# Refining a minibinder against a ribonucleotide reductase stimulatory protein

We start with a helical minibinder of 68 residues, which lays its second helix across a ribonucleotide reductase stimulatory protein from the Terrabacteria group.

The target: MVRYRHQLVITNKKEKYKMKIVFATRMGNTDELVRQKLGYTDAMLIVDGSEKVDGDYVLFTYTDGYGEVPGVVESFLENNKAGLKGVVATGSMVRHADTFAAAGDKIVKDFGGVLIAKVDVQGTEEDHAKIKSAIVAL

The starting design: MRLEDMPPEERRRAIRELLRLYREREAVMREFGSKEELGRALEARHAFMRIARELGQDFEDLEDLLPP

This is the structural model for those sequences.
């Protein structure tokens, strides 16, 4: 019995489903973490929080002042509640040790998702490996 | 003259002045610009800061020049 296989008419590519990466940054550290260190070059910058994301995403955010969630991030989360899968929060151990990356805790408490990491500035190579692994597992 | 060619103290002063100008542009775009214009202004500042960091600039002592 001879059978012919399907050809390229059904190139069954799962449309390259990639976890969407969304970020906010103040001093550029979170941007450098996301785009340079982790290589998420098509990540979306939160400009004013009115942005919409279709589907699942991981949020990278800085921490404001006394451990606060930045206003544009809070607005974005209000507009995009359903898709939040994980959070990475950046902070500064030199300047804000007592509230280090506390935005991450507050986001998970108020909006859900998994707290993937808290990172000092741009993170270590160990941080980067951990984050990439965690995002793939989502 | 490129930033990388300046003496270190002159470069540091130029970086501070450029940062101030980027922030002024962002303020204008926030008040009068479109979301797309504000987004481009933010991206430009972040790219500038990345280049400046590659040249050794530490922005932590300039935190008061950056919006919260």
């Amino acid at each position: 019995m001879v059978r012919y296989r399907h050809q390229l008419v059904i190139t069954n590519k799962k449309e390259k489903y990639k976890m969407k990466i969304v970020f906010a940054t103040r001093m550029g550290n979170t941007d450098e973490l996301v785009r340079q260190k982790l290589g998420y070059t098509d990540a979306m910058l939160i400009v004013d929080g009115s942005e919409k994301v279709d589907g699942d995403y991981v949020l990278f955010t800085y921490t404001d002042g006394y451990g606060e969630v930045p206003g544009v991030v809070e607005s974005f989360l209000e507009n995009n509640k359903a898709g939040l899968k994980g959070v990475v929060a950046t902070g500064s151990m030199v300047r804000h040790a007592d509230t280090f990356a506390a935005a991450g805790d507050k986001i998970v408490k108020d909006f859900g998702g998994v707290l993937i990491a808290k990172v000092d500035v741009q993170g270590t190579e160990e941080d980067h490996a951990k984050i990439k692994s965690a995002i793939v597992a989502l | 003259m490129r930033l990388e060619d300046m003496p270190p103290e002159e470069r540091r002063r130029a970086i501070r002045e450029l940062l101030r100008l980027y922030r002024e542009r962002e303020a204008v775009m926030r008040e009068f610009g479109s979301k797309e214009e504000l987004g481009r202004a933010l991206e430009a500042r972040h790219a500038f800061m990345r280049i400046a960091r590659e040249l050794g600039q530490d922005f932590e002592d300039l935190e008061d020049l950056l919006p919260p």

That helix runs from a target loop carrying Leu45, Val47, Asp48 and Glu51, past the target helix bearing Asp31, Glu32 and Arg35, to a target loop made of Thr25, Arg26, Met27 and Gly28. The binder's third helix and tail meet this last loop too, and the third helix reaches target Arg95.

Nothing here has been assayed: all structures and effects on binding are a model's predictions. Each step makes one or two substitutions in the template, meaning the best design so far, and is judged against it.

1. We begin with Arg50Ser, in the second helix, where the arginine lies against target Glu32 and Gln36. The variant is predicted to bind worse. Serine forms a hydrogen bond to target Gln36 but no longer reaches Glu32, which suggests that this acidic neighbourhood suits a long, positive side chain.

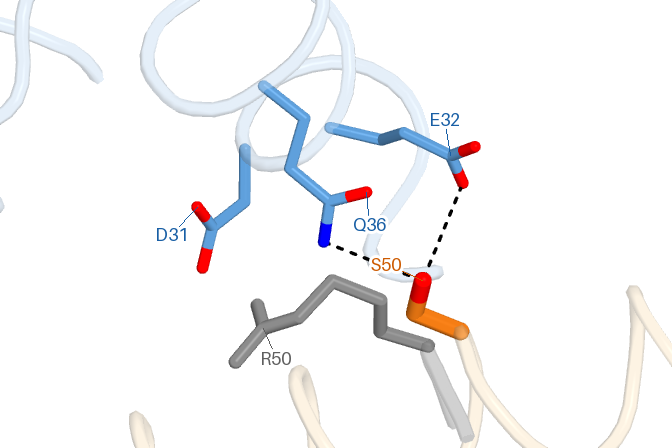
Arg50Ser beside target Asp31, Glu32 and Gln36, with the old side chain gray, the new one orange and target residues blue. Dashes in these pictures mark polar contacts in a single prediction; only those that persist from model to model count as bonds in the text.

2. Gly39Phe puts a ring where glycine only grazes target Leu45 and Val47. This is predicted to be harmless, but brings no gain and is not kept. The ring settles on both residues, while binder Glu43 loses its contact with target Leu45, so the design may simply be trading one contact for another.

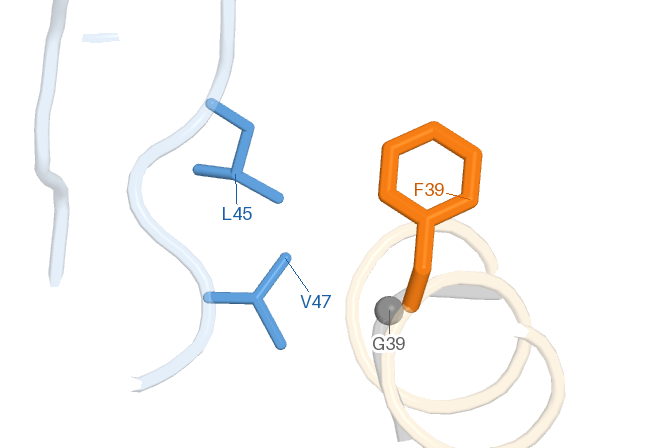
Gly39Phe with target Leu45 and Val47.

3. Lys35Tyr replaces a lysine that rests on target Val47, Asp48 and Glu51, hydrogen-bonds to Ser50 and forms a salt bridge with Glu51. Predicted binding is far worse. The model cannot place the variant reliably, so we can only infer that a rigid, neutral ring is a poor substitute for a flexible cation at this acidic loop.

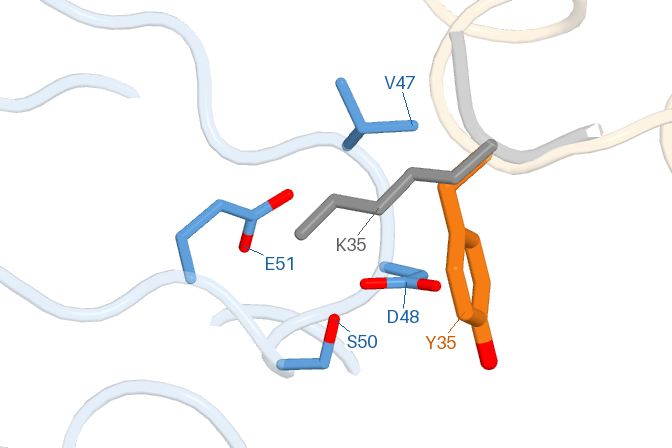
Lys35Tyr laid onto the template's pose, with target Val47, Asp48, Ser50 and Glu51.

4. Lys35Val/Gln57Ala changes the same lysine, along with a loop glutamine that has no lasting contact with the target. The pair is predicted to be harmful. Valine keeps only the contact with target Val47. Losing the salt bridge and hydrogen bond is the likely cost, although the two substitutions are not tested apart.

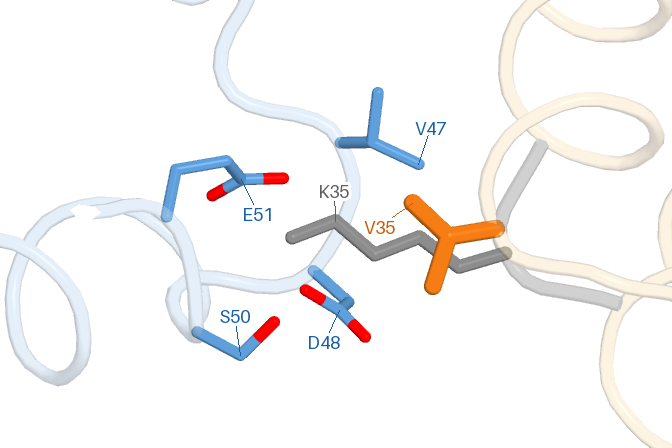
Lys35Val with target Val47, Asp48, Ser50 and Glu51.

5. Arg53Glu/Asp61Lys reverses two charges. The arginine hydrogen-bonds to target Asn29 and the backbone of Met27, while the aspartate just brushes target Arg95. This variant is predicted to bind far worse, and no dependable pose emerges. Glutamate cannot donate arginine's hydrogen bonds, and lysine may repel target Arg95; either could contribute.

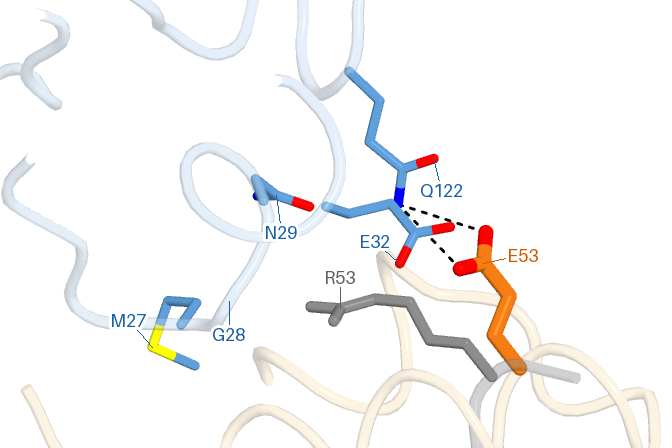
Arg53Glu with target Met27, Gly28, Asn29, Glu32 and Gln122.

6. Arg45Trp/Arg50Ser combines the serine from step 1 with a change to an arginine that hydrogen-bonds to the backbone of target Arg26. Together they are predicted to be very harmful, leaving the binder's placement uncertain. Serine alone costs less, so tryptophan probably adds damage, through its bulk or the missing hydrogen bond.

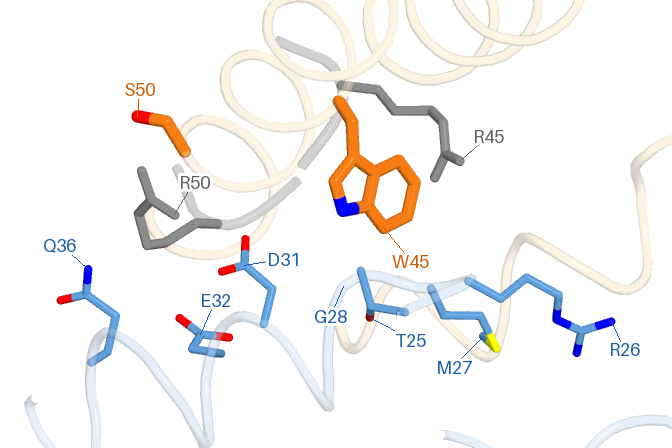
Arg45Trp/Arg50Ser laid onto the template's pose, near target residues including Arg26, Glu32 and Gln36.

7. Arg50Gln offers a fairly long, neutral side chain in place of the arginine on target Glu32 and Gln36. The prediction is for worse binding. Glutamine hardly reaches either residue, and the salt bridge from binder Glu43 to target Arg35 disappears. As with serine, the loss of reach or positive charge seems to matter.

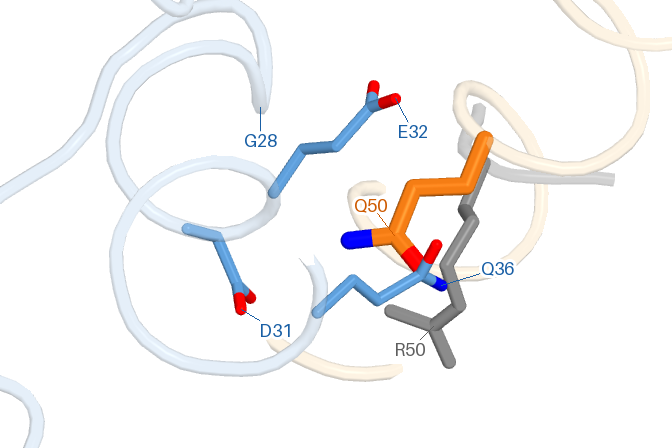
Arg50Gln with target Gly28, Asp31, Glu32 and Gln36.

8. In the third helix, Glu63Arg replaces a glutamate that forms salt bridges with target Arg26 and Arg95, hydrogen-bonds to His96 and touches Met27. The reversal is predicted to be harmless, and the template stays. The new residue makes a backbone hydrogen bond to target Arg26 and lies against Met27 and Arg95, despite the like charge. Those salt bridges appear to be replaceable.

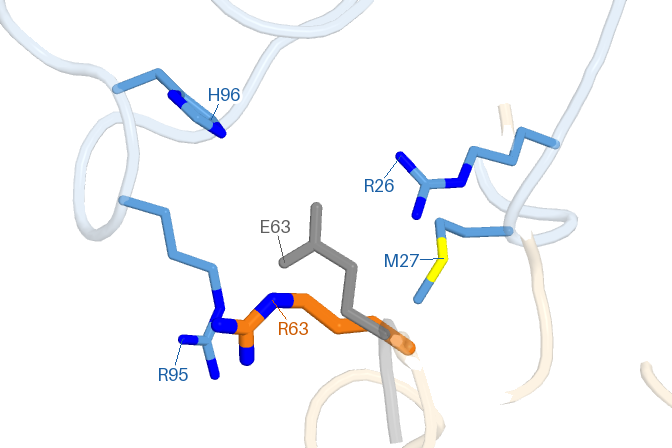
Glu63Arg with target Arg26, Met27, Arg95 and His96.

9. Leu38Pro alters a leucine of the second helix that sits on target Val47. The design is predicted to bind far worse, with no trustworthy pose to inspect. Proline lacks the backbone amide hydrogen that a helix uses, so it may distort the helix as well as remove a hydrophobic contact.

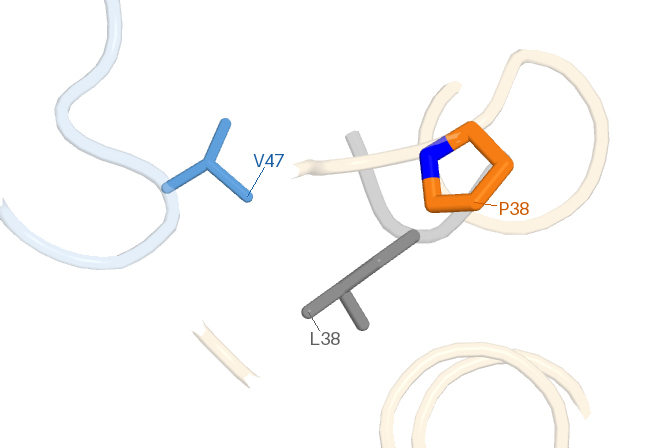
Leu38Pro laid onto the template's pose, with target Val47.

10. Glu43Phe exchanges a glutamate that forms a salt bridge with target Arg35 and leans on Leu45. This substitution is predicted to be harmful. The ring contacts target Phe23, Arg35 and Leu45, but the added packing apparently does not repay the lost charge pair.

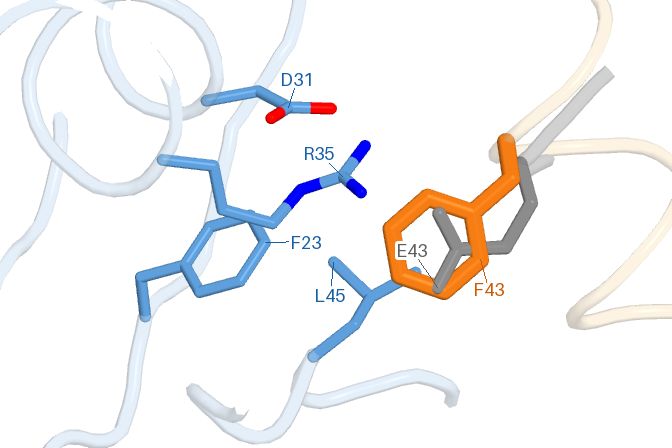
Glu43Phe with target Phe23, Asp31, Arg35 and Leu45.

11. Pro68Glu changes the binder's last residue, which only skims target Arg26, Tyr62 and Asp64. Binding is predicted to be worse. Glutamate skims the same residues, so the local contacts do not explain the result. Farther away, binder Leu42 and Arg50 lose their packing on target Leu45 and Glu32, respectively.

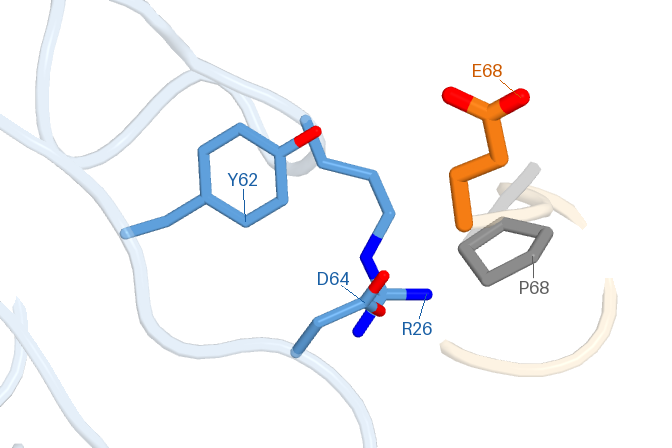
Pro68Glu with target Arg26, Tyr62 and Asp64.

12. Lys35Asn/Glu60Lys acts at both ends of the interface: on the lysine at the target's acidic loop, and on a glutamate that hydrogen-bonds to target Ser92 and meets Arg95 through packing and a backbone hydrogen bond. The combination is predicted to be very harmful, and the model settles on no convincing pose. This fits the other losses of binder Lys35, though a new cation near target Arg95 could also hurt.

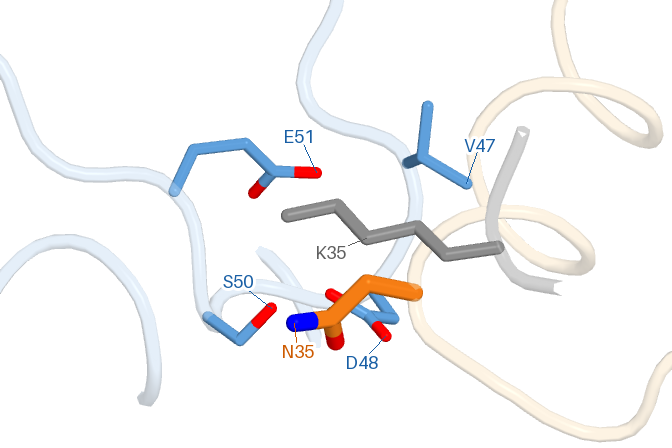
Lys35Asn laid onto the template's pose, with target Val47, Asp48, Ser50 and Glu51.

13. Met49Ile/Pro67Trp replaces a methionine resting on target Met27 and a tail proline with a backbone hydrogen bond to target Arg26. The pair is predicted to bind worse. Both new residues touch target Met27, and tryptophan lies on Arg26 without the hydrogen bond. Several packing contacts shift elsewhere, so the new shapes may unsettle the fit, but we cannot single out either.

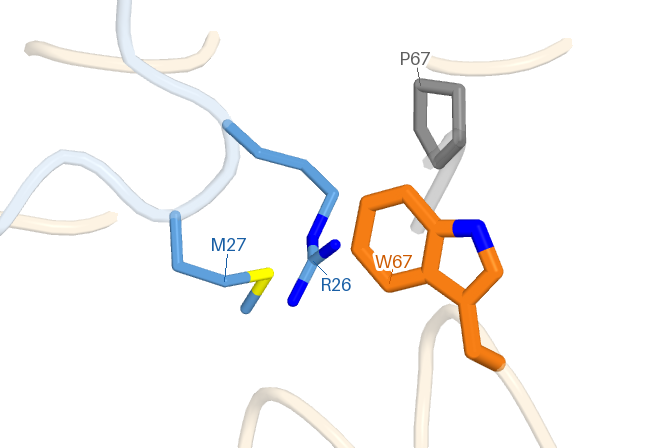
Pro67Trp with target Arg26 and Met27, the old binder laid onto the new pose.

14. His46Leu changes a histidine in the middle of the second helix, lying against target Thr25 and Leu45. This variant is predicted to bind far better and becomes the template. Leucine keeps both contacts and adds target Asp31, while binder Arg53 now meets target Gly28. A nonpolar side chain probably fits this central spot well and avoids the cost of stripping water from histidine's polar ring.

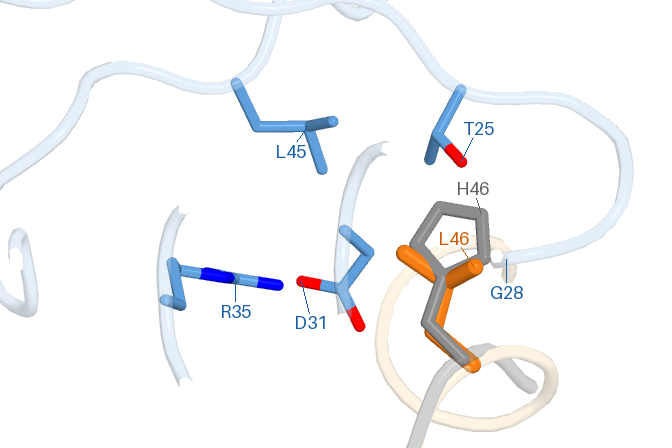
His46Leu with target Thr25, Gly28, Asp31, Arg35 and Leu45.

15. Next comes Glu60Tyr/Glu63Asn. In this template, binder Glu60 hydrogen-bonds to target Asn29, Ser92 and Arg95, and binder Glu63 retains its salt bridges to target Arg26 and Arg95. Predicted binding is about the same, so neither substitution is kept. Tyrosine lies on target Met27, Ser92 and Arg95 and bonds to Asn29, while asparagine hydrogen-bonds to target Arg26. These neutral contacts may make up for the charged ones.

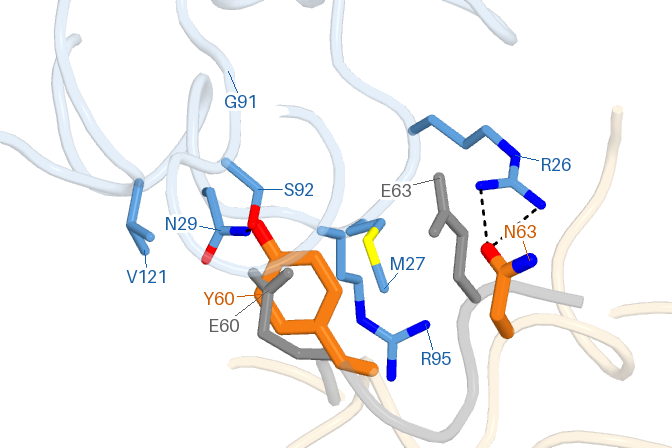
Glu60Tyr/Glu63Asn near target residues including Arg26, Met27, Asn29, Ser92 and Arg95.

16. Leu46His/Glu54Arg restores histidine where leucine touches target Thr25, Asp31 and Leu45, and changes a glutamate with no regular partner on the target. The result is predicted to bind far worse. Histidine loses the contact with target Asp31, and the arginine scarcely reaches target Gln36. Given step 14, the reversion is the likelier cause.

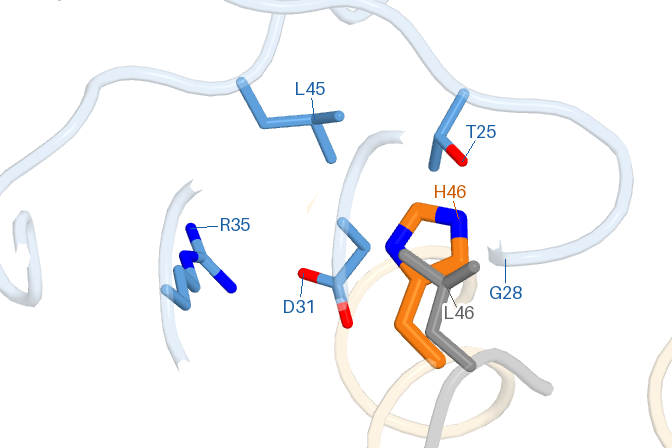
Leu46His with target Thr25, Gly28, Asp31, Arg35 and Leu45.

17. Met49Glu introduces a charge where the binder's methionine lies on target Met27. The change is predicted to be harmful. Glutamate finds a hydrogen bond to the backbone of target Gly28 but gives up Met27, suggesting that hydrophobic contact is worth more here than a polar bond.

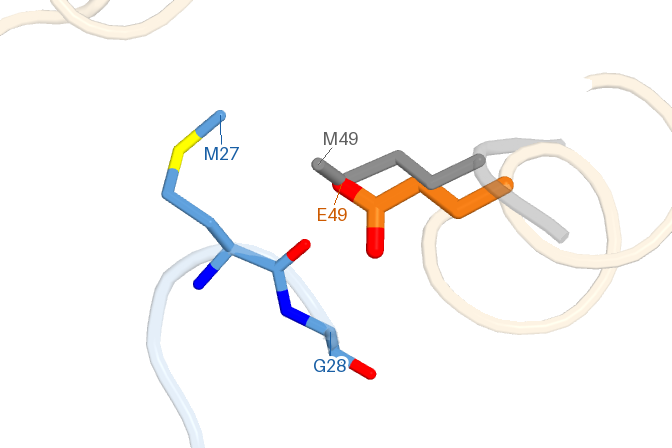
Met49Glu with target Met27 and Gly28.

18. Glu60Asn shortens and neutralizes the residue bonded to target Asn29, Ser92 and Arg95. It is predicted to be harmless, though no better, and the template stands. Only the bond to target Asn29 remains, while binder Arg53 gains one to the backbone of target Gly28. As in step 15, the negative charge looks dispensable.

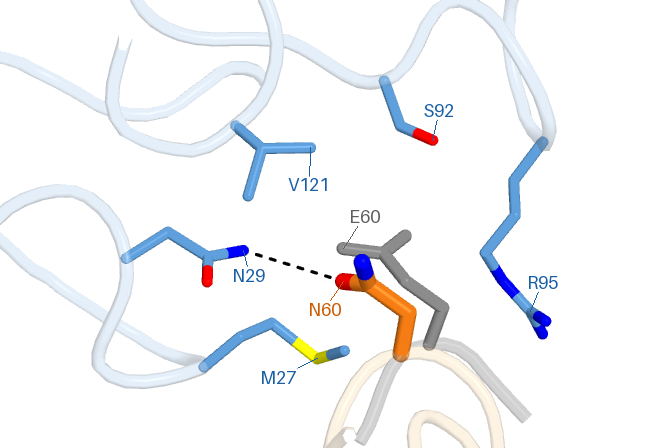
Glu60Asn with target Met27, Asn29, Ser92, Arg95 and Val121.

19. Arg40Glu/Phe59Met changes a second-helix arginine with no consistent target contact and a third-helix phenylalanine that just grazes target Met27. The pair is predicted to be helpful and is carried forward. Glutamate still has no steady partner, methionine likewise grazes target Met27, and some contacts of binder Leu46 and Arg53 are lost. The contacts do not explain the gain, and neither substitution can take the credit alone.

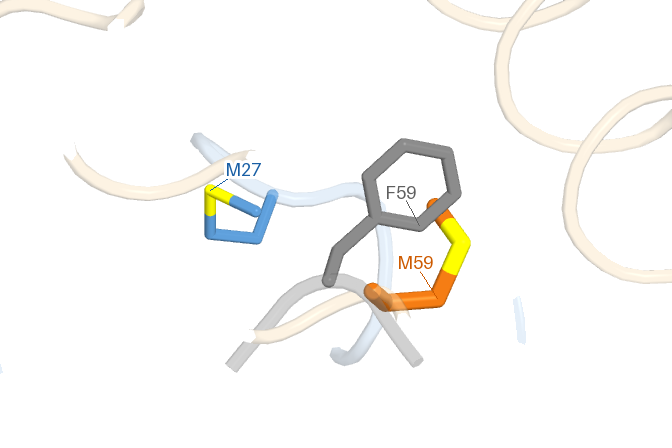
Phe59Met with target Met27.

The best design overall therefore carries Arg40Glu/His46Leu/Phe59Met. It is predicted to bind far better than the starting design, and its interface is modelled with confidence.

The final design: MRLEDMPPEERRRAIRELLRLYREREAVMREFGSKEELGEALEARLAFMRIARELGQDMEDLEDLLPP

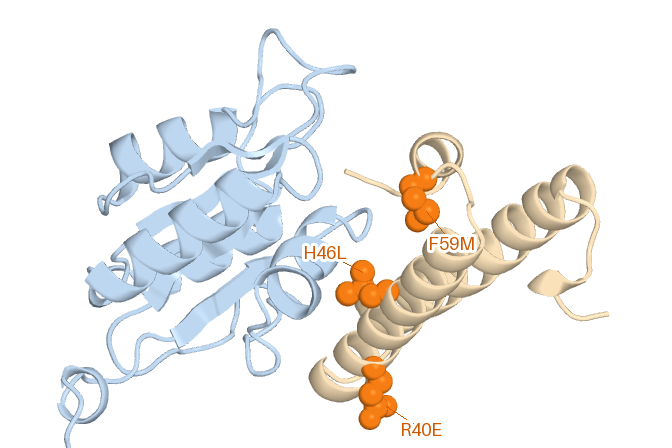
The final complex, with the target pale blue, the binder pale orange and the side chains that differ from the start as orange spheres.

So what does this target want from a binder? The predictions favor a hydrophobic stripe along the second helix. Above all, they favor leucine over histidine at binder position 46, against target Thr25 and Leu45. On either side, binder Leu38, Leu42 and Met49 cover target Val47, Leu45 and Met27, respectively, although Leu42 is never varied.

Around that stripe, they favor complementary charges: binder Lys35 for target Asp48 and Glu51, binder Glu43 for target Arg35, and binder Arg50, which pairs with target Asp31 in the final model. Binder Arg45, bonded to the backbone of target Arg26, and binder Arg53, engaging target Asn29 and Glu32, also seem worth keeping, though each is changed only alongside another residue. Binder positions 60 and 63 are more tolerant than their contacts suggest, and Glu40 with Met59 is favored as a pair.

The predictions argue against proline at binder position 38, glutamate at 49 or 68, and trading the second helix's charged contacts for neutral side chains, even when a larger ring offers more packing.